# A minibinder against the HPt domain of Thiothrix eikelboomii

The target was a histidine-containing phosphotransfer (HPt) domain-containing protein from Thiothrix eikelboomii. Such domains pass phosphoryl groups along signalling relays.

Target sequence: MITNIEPMDGVNLEQGLRNTGDSVKVYTRLLANFFISCPDYHQQLQAAIQENKPEQIRRVIHKLYGVSELLGVELIARDCSFLLSNPQTQAENQLLMESKLSNLLLHLDRIYMQNQDKIQIWNKR

The site was mostly helical. One stretch, from Arg18 to Asn33, presented the basic side chains of Lys25 and Arg29 alongside Val26 and Leu30. Another ran from His62 to Leu70, and Arg125 lay nearby at the end of the chain.

Starting sequence of the 67-residue binder: SEAEVIRRARPALRRYMRYLGEDDLDDFTISDLRNLVAAARFLEAASGIDSDDVREAIEILDEAERD

This is the structural model for those sequences.
């Protein structure tokens, strides 16, 4: 059996496989479920932003960071890492944080849209 | 039996199943389940959490392998 996981923009496959015990079955199942969940993360984050709930925003980002780090989804993990590392918001940092949140929302959409074929293949068990 | 081991371990992993999105373990072997537990342990380490649930799941799997 040959492991033929195609490269995906923003995903470090070697790290994700290593973190899940080098199991293609487990890794691709979890990764597909993460892709499926991206719209839900987007909605949760968007709602927390609109309701001005900074604690909820941080909770969603923390969950995203953990799962994206596990699976090697570096595009999302880097956005989350930056947002979590800047807890002291100054006036000059507020525009930067808003920009990073907007990028995270776009990246969640991108990851979901670009990997629809993977969702269909890997979520079949 | 693998089905029985999975049934015993499922409650301990329920918290992480929600975060990982995997709802059905019926086609998982004990080896697959151990890899899922390793993923859960990774998430706990990243969050600074040391829960009894992951430890209990490991004990169930270790017990099954001794038999």
């Amino acid at each position: 059996m040959i492991t033929n996981i195609e490269p995906m923009d923003g995903v470090n496959l070697e790290q994700g496989l290593r973190n899940t015990g080098d199991s293609v079955k487990v890794y691709t199942r979890l990764l597909a479920n993460f892709f499926i969940s991206c719209p839900d993360y987007h909605q949760q984050l968007q709602a927390a932003i609109q309701e001005n709930k900074p604690e909820q925003i941080r909770r969603v980002i923390h969950k995203l960071y953990g799962v994206s780090e596990l699976l090697g989804v570096e595009l999302i993990a880097r956005d989350c890492s930056f947002l979590l590392s800047n807890p002291q918001t100054q006036a000059e940092n507020q525009l930067l944080m808003e920009s990073k949140l907007s990028n995270l929302l776009l990246h969640l959409d991108r990851i979901y849209m670009q990997n629809q074929d993977k969702i269909q293949i890997w979520n079949k068990r | 039996s693998e089905a029985e081991v999975i049934r015993r371990a499922r409650p301990a992993l329920r918290r992480y199943m929600r975060y990982l999105g995997e709802d059905d373990l019926d086609d998982f072997t004990i080896s697959d389940l151990r890899n899922l537990v390793a993923a859960a342990r990774f998430l706990e380490a990243a969050s600074g959490i040391d829960s009894d649930d992951v430890r209990e799941a490991i004990e169930i799997l270790d017990e099954a392998e001794r038999d």

The binder met this site with the end of its first helix, an acidic loop and one face of its second helix. Every structure and outcome described here was computed, and none was measured. Each round made two mutations in the current lead, the best design up to that point, and was judged against it.

## The margins of the interface

Round 1 changed the binder's Arg8 to Glu in the first helix and Glu44 to Phe in the second, and was predicted to weaken binding. Neither original residue had touched the target consistently, and the variant could not be placed on it with confidence. The contacts offered no explanation, although reversing one charge and removing another might have disturbed the binder itself.

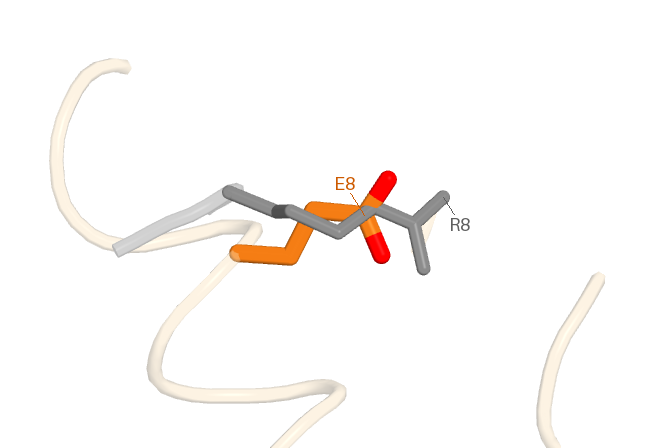
Arg8 to Glu overlaid on the earlier pose, with the old side chain gray and the new one orange; target residues, blue in these close-ups, are too distant to appear. The close-ups each come from a single predicted structure, whose polar contacts are dashed; the text follows the consensus of the predictions, so the two can differ.

Round 2 took two residues of the binder's loop, Asp24 to Glu and Asp26 to Leu. The variant was predicted to bind worse. Asp24 had only grazed the target's Arg29, Asp26 had no lasting partner, and no reliable complex emerged afterwards. Aspartate often supports turns, so the loop's shape may have suffered.

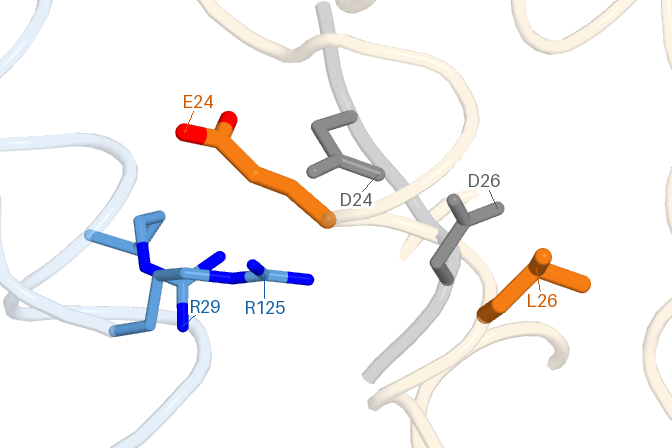
Asp24 to Glu and Asp26 to Leu overlaid on the earlier pose, with the target's Arg29 and Arg125.

## The surface around the target's Gly66 and Leu70

In round 3, Tyr19 to Phe in the binder's first helix and Leu43 to Phe in its second were together predicted to strengthen binding. Position 19 lay against the target's Lys63 with or without its hydroxyl. Leu43 had covered the target's Gly66, Val67 and Leu70, whereas Phe43 covered Lys63, Gly66 and Val67. Glycine leaves an open patch on a helix, which a flat ring plausibly filled well. Although the binder's Glu22 lost a hydrogen bond to the target's Asn33, both mutations entered the current lead.

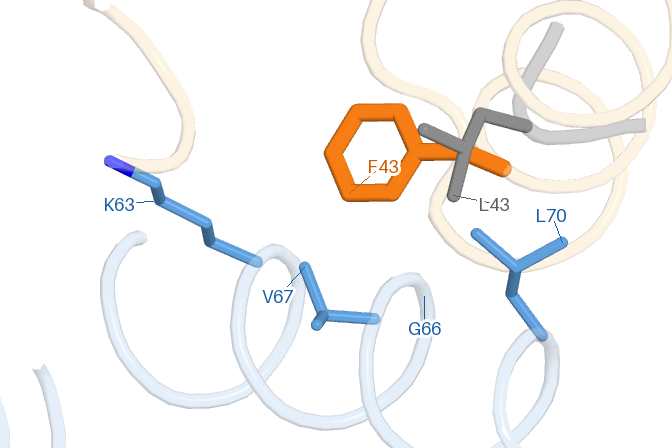
Leu43 to Phe, with the target's Lys63, Gly66, Val67 and Leu70.

Round 4 combined Asp27 to Tyr in the binder's loop with Phe43 to Glu, and was predicted to bind far worse. Asp27 had made a backbone hydrogen bond to the target's Lys25 and salt bridges to Arg29 and Lys124, while Phe43 had covered the patch around Gly66. The variant had no dependable pose. Either removing the loop's charge or pressing a carboxylate against a largely nonpolar surface could have been responsible.

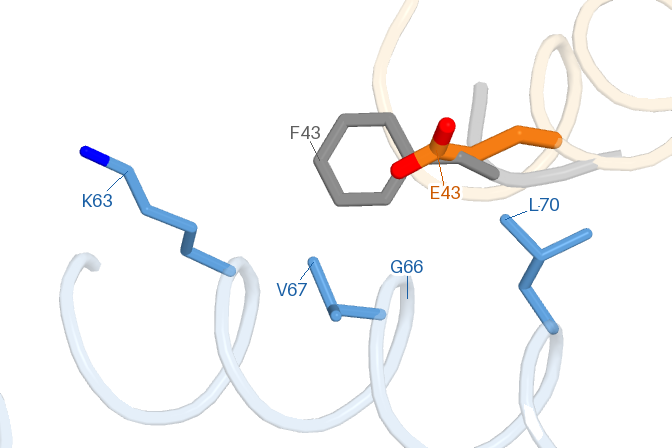
Phe43 to Glu, with the target's Lys63, Gly66, Val67 and Leu70.

For round 5, the binder's loop residue Asp23 went to Tyr and its second-helix residue Phe42 to Asn. Weaker binding was predicted. Asp23 had brushed the target's Asn33 and Arg125, and Phe42 had rested on Asn19, Glu69 and Leu70. The new complex was too uncertain to read, but a polar amide seemed a poor partner for Leu70.

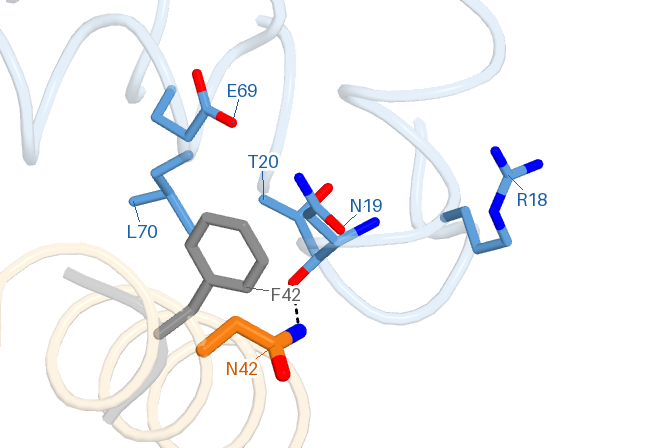
Phe42 to Asn, with the target's Arg18, Asn19, Thr20, Glu69 and Leu70.

Round 6 changed the binder's Glu22 to Ala, in the loop, and Phe42 to Met, and this pair was also predicted to weaken binding. Glu22 had been in only marginal contact with the target's Asn33. Methionine kept position 42 nonpolar beside Leu70, yet the variant found no convincing placement. Its flexibility may have been costly, or the loss of a negative charge in the loop may have mattered more.

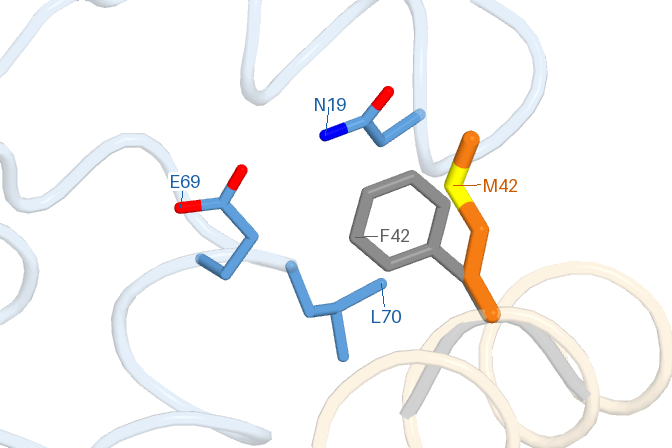
Phe42 to Met, with the target's Asn19, Glu69 and Leu70.

Round 7 returned the binder's Phe19 to Tyr and changed Glu22 to Gln, which was predicted to leave binding about the same. Tyr19 still lay on the target's Lys63. Gln22 settled against Leu30 and Asn33, while the binder's Phe28 lost touch with the target's Val26. Unless the two mutations offset each other, neither the hydroxyl at 19 nor the charge at 22 was decisive. The current lead was retained.

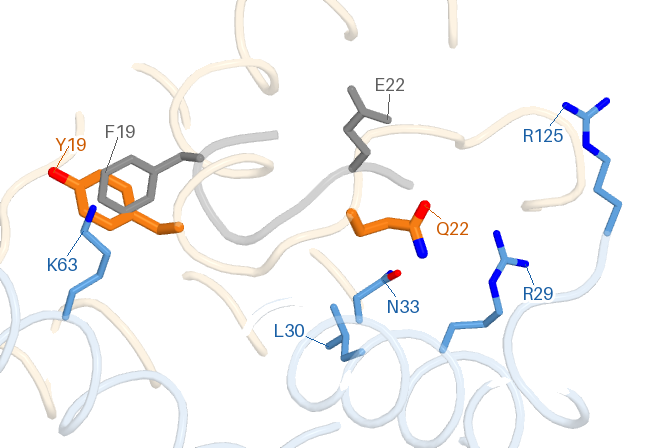
Glu22 to Gln and Phe19 to Tyr, with the target's Arg29, Leu30, Asn33, Lys63 and Arg125.

Round 8 moved along the binder's second helix, with Ala46 to Ile and Ser47 to Ile. This design was predicted to bind better. Ala46 had reached only the target's Gly66, but Ile46 also met Tyr65, Glu69 and Leu70. Ser47 had skimmed His62 and Gly66, whereas Ile47 sat against His62.

The larger nonpolar side chains probably buried surface that the small ones had left exposed. Nearby, the binder's Phe19 gained the target's Val67, while Phe42 gave up Glu69 and Phe43 gave up Lys63. Both isoleucines were carried forward.

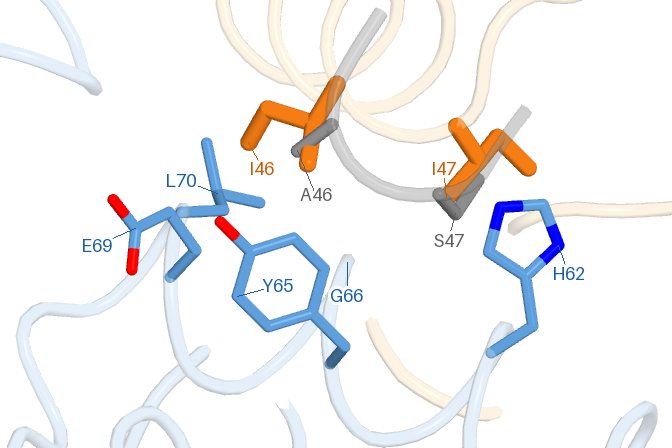
Ala46 to Ile and Ser47 to Ile, with the target's His62, Tyr65, Gly66, Glu69 and Leu70.

In round 9, the binder's Glu22 went to Asp and Ala39, in the second helix, to Leu. The pair was predicted to weaken binding greatly. Glu22 had scarcely met the target's Asn33, while Ala39 had lain directly on Leu70. No trustworthy pose remained. A methyl group already touching the target may have left no room for leucine, though the shorter acid at 22 could also have contributed.

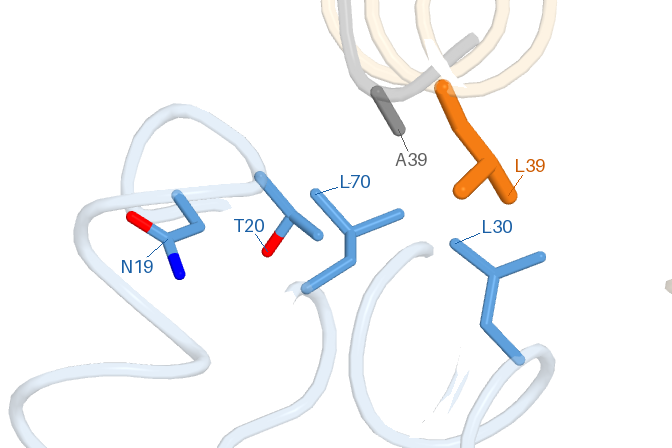
Ala39 to Leu, with the target's Asn19, Thr20, Leu30 and Leu70.

## The binder's loop and the target's basic residues

Round 10 changed the binder's Asp24 to Glu and Asp27 to Asn, and was predicted to bind worse. Position 24 exchanged a backbone hydrogen bond with the target's Arg29 for a salt bridge with Arg125. Asn27 kept the hydrogen bond to Lys25 and added one to the backbone of Arg125, but lost the salt bridge to Arg29. Elsewhere, the binder's Glu22 regained its bond to the target's Asn33, and Phe19 left Val67. Links to the target's chain end, which may be mobile, were apparently poor substitutes for those to the helical Arg29.

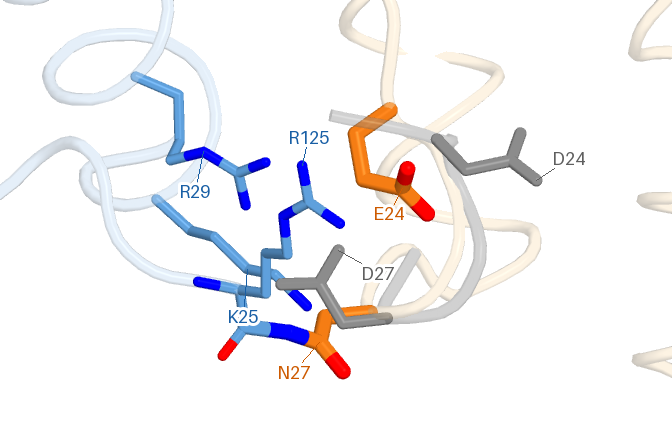
Asp27 to Asn and Asp24 to Glu, with the target's Lys25, Arg29 and Arg125.

Round 11 stayed in the binder's loop, with Asp23 to Asn and Phe28 to Leu, and the prediction was for weaker binding. Asp23 had formed a salt bridge with the target's Arg125, whereas Asn23 had no stable partner. Phe28 had lain against Lys25 and Arg29, which Leu28 hardly reached. An aromatic face suits the long carbon chains and positive charges of lysine and arginine, so both mutations plausibly cost something.

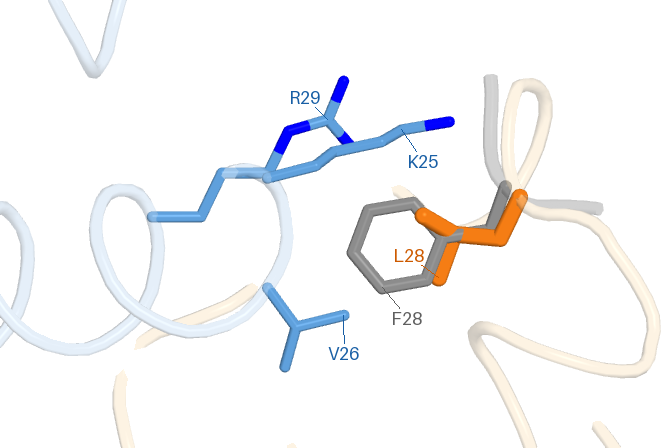
Phe28 to Leu, with the target's Lys25, Val26 and Arg29.

In round 12, the binder's Gly21 to Leu, at the start of the loop, and Ala39 to Lys were predicted to make binding much worse. Gly21 had lightly touched the target's Asn33, and Ala39 had sat on Leu70. The variant could not be positioned reliably. Crowding at 39 would fit both lysine and the earlier leucine, and glycine may have allowed a turn that other residues make with difficulty.

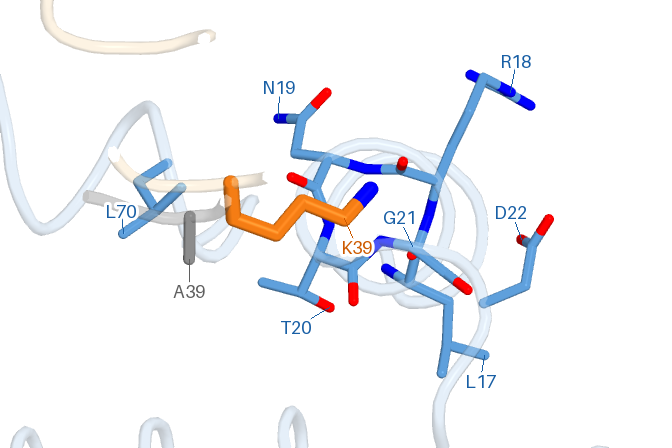
Ala39 to Lys overlaid on the earlier pose, with the target's Leu17 to Asp22 and Leu70.

Round 13 paired the binder's Glu22 to Arg with Leu36 to Val in the second helix, for a design predicted to bind far worse. The old contacts had been faint: Glu22 with the target's Asn33, and Leu36 with Val26 and Leu30. The new pose was uncertain. Arginine may have been repelled by the target's Arg29 and Arg125, and the shorter valine may have loosened the packing.

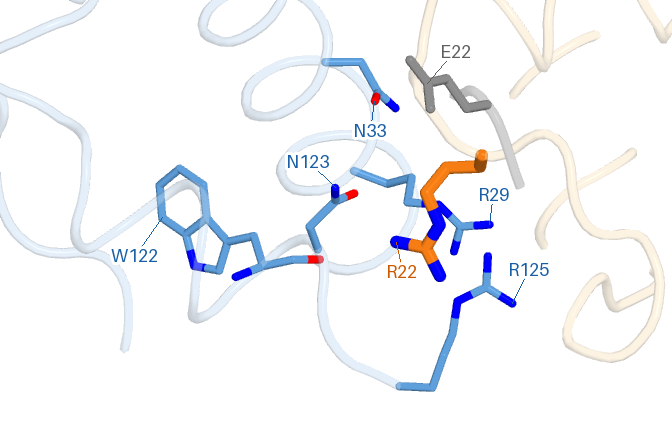
Glu22 to Arg overlaid on the earlier pose, with the target's Arg29, Asn33, Trp122, Asn123 and Arg125.

## The edge around the target's Arg18 and Asn19

Round 14 changed Ala38 to Lys and Phe42 to Val, one turn apart on the binder's second helix, and was predicted to strengthen binding greatly. Ala38 had made no consistent contact, but Lys38 hydrogen-bonded to the backbone of the target's Arg18 and lay against the target's Gly21. Val42 kept the contacts of Phe42 with Asn19 and Leu70.

The binder's Ala39 gained the target's Thr20, and Phe19 gained a backbone hydrogen bond to Lys63. Packing was lost between Phe19 and the target's Val67, Leu20 and Leu30, and Ile46 and Gly66. Compact, nonpolar valine may have let the helix reseat in a way that asparagine and methionine had not, but its share could not be separated from the lysine's. Both joined the current lead.

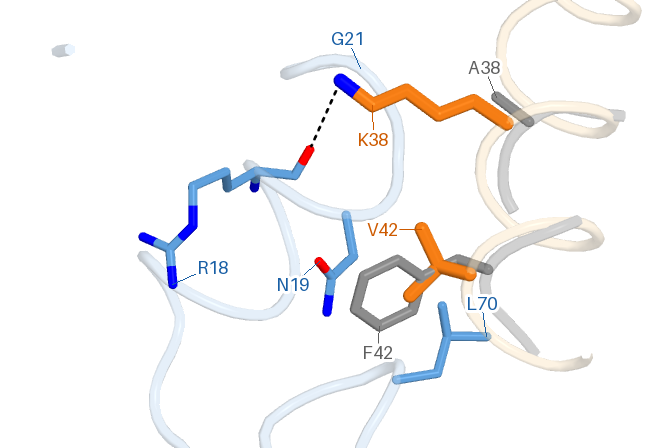
Phe42 to Val and Ala38 to Lys, with the target's Arg18, Asn19, Gly21 and Leu70.

## The helix ends and the loop

Round 15 took the binder's Leu20 to Tyr, at the end of the first helix, and Asp27 to Glu. It was predicted to weaken binding. Tyr20 kept a backbone hydrogen bond to the target's Asn33 and added packing on Leu30 and Leu70, while Glu27 preserved the links to Lys25 and Arg29. The binder's Phe19 regained the target's Val67, but backbone hydrogen bonds from Phe19 to Lys63 and from Asp24 to Arg29 disappeared, as did the contact of Ala39 with Thr20. The added bulk may have shifted the binder at the expense of existing contacts.

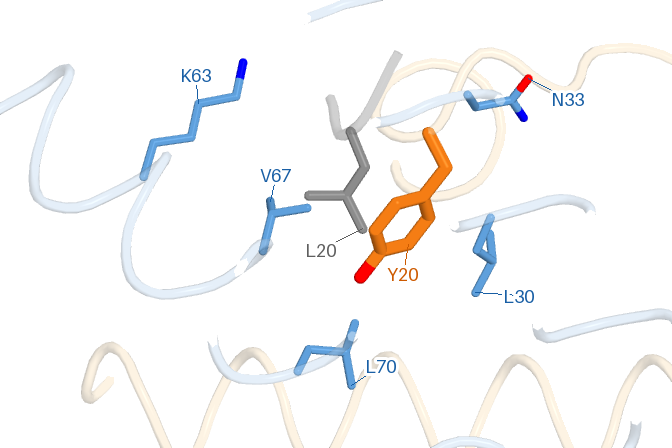
Leu20 to Tyr, with the target's Leu30, Asn33, Lys63, Val67 and Leu70.

Round 16 changed the binder's Phe28 to Leu and Ile47 to Leu, and the variant was predicted to bind worse. Leu28 again nearly lost the target's Lys25 and Arg29. Leu47 touched both His62 and Gly66 but lacked the backbone hydrogen bond that Ile47 had made to His62, and the binder's Ala39 parted from the target's Thr20. The repeated loss of contact at 28 suggested that the ring mattered, although that mutation was never made alone.

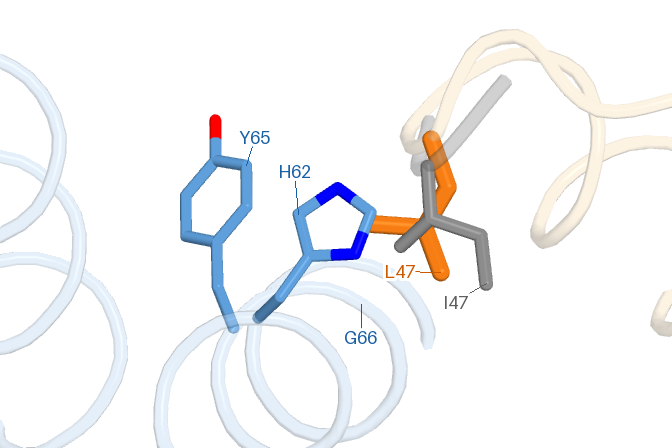
Ile47 to Leu, with the target's His62, Tyr65 and Gly66.

## What the predictions favored

The best design came from round 14 and carried Tyr19 to Phe, Ala38 to Lys, Phe42 to Val, Leu43 to Phe, Ala46 to Ile and Ser47 to Ile. Its interface was modelled with confidence, and it was predicted to bind far better than the starting design.

Final sequence: SEAEVIRRARPALRRYMRFLGEDDLDDFTISDLRNLVKAARVFEAIIGIDSDDVREAIEILDEAERD

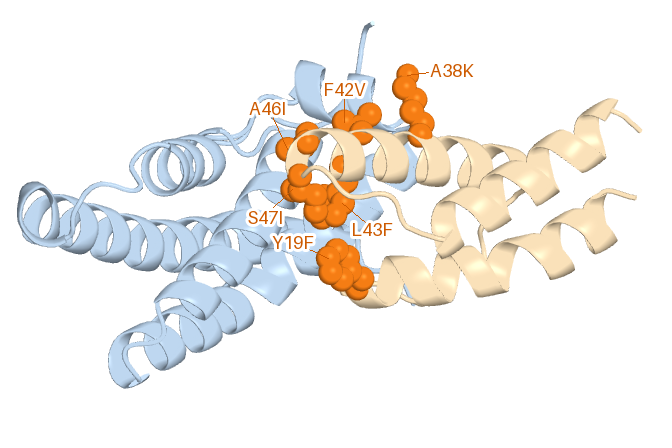
The final complex, with the target pale blue, the binder pale orange and the side chains that differ from the start as orange spheres.

Because mutations came in pairs, preferences at single positions remained inferences. Along the target's His62 to Leu70, the predictions favored nonpolar side chains of fitted size: Phe43 over Gly66 and Val67, Ile46 against Tyr65, Glu69 and Leu70, Ile47 against His62, and the small Ala39 and Val42 on Leu70. An aromatic ring at binder position 19 suited the target's Lys63, and Lys38 reached the backbone of Arg18.

Facing the target's Lys25 and Arg29, they favored an acidic loop with Asp24, Asp27 and the ring of Phe28, supported by a salt bridge from the binder's Asp32 to Lys25. Backbone hydrogen bonds from the binder's Leu20 and Gly21 held the target's Asn33. The changes to avoid, on this evidence, were added bulk at binder positions 20, 21 and 39, a positive charge at 22, polar side chains at 42 and 43, and replacement of the loop's aspartates or its aromatic ring.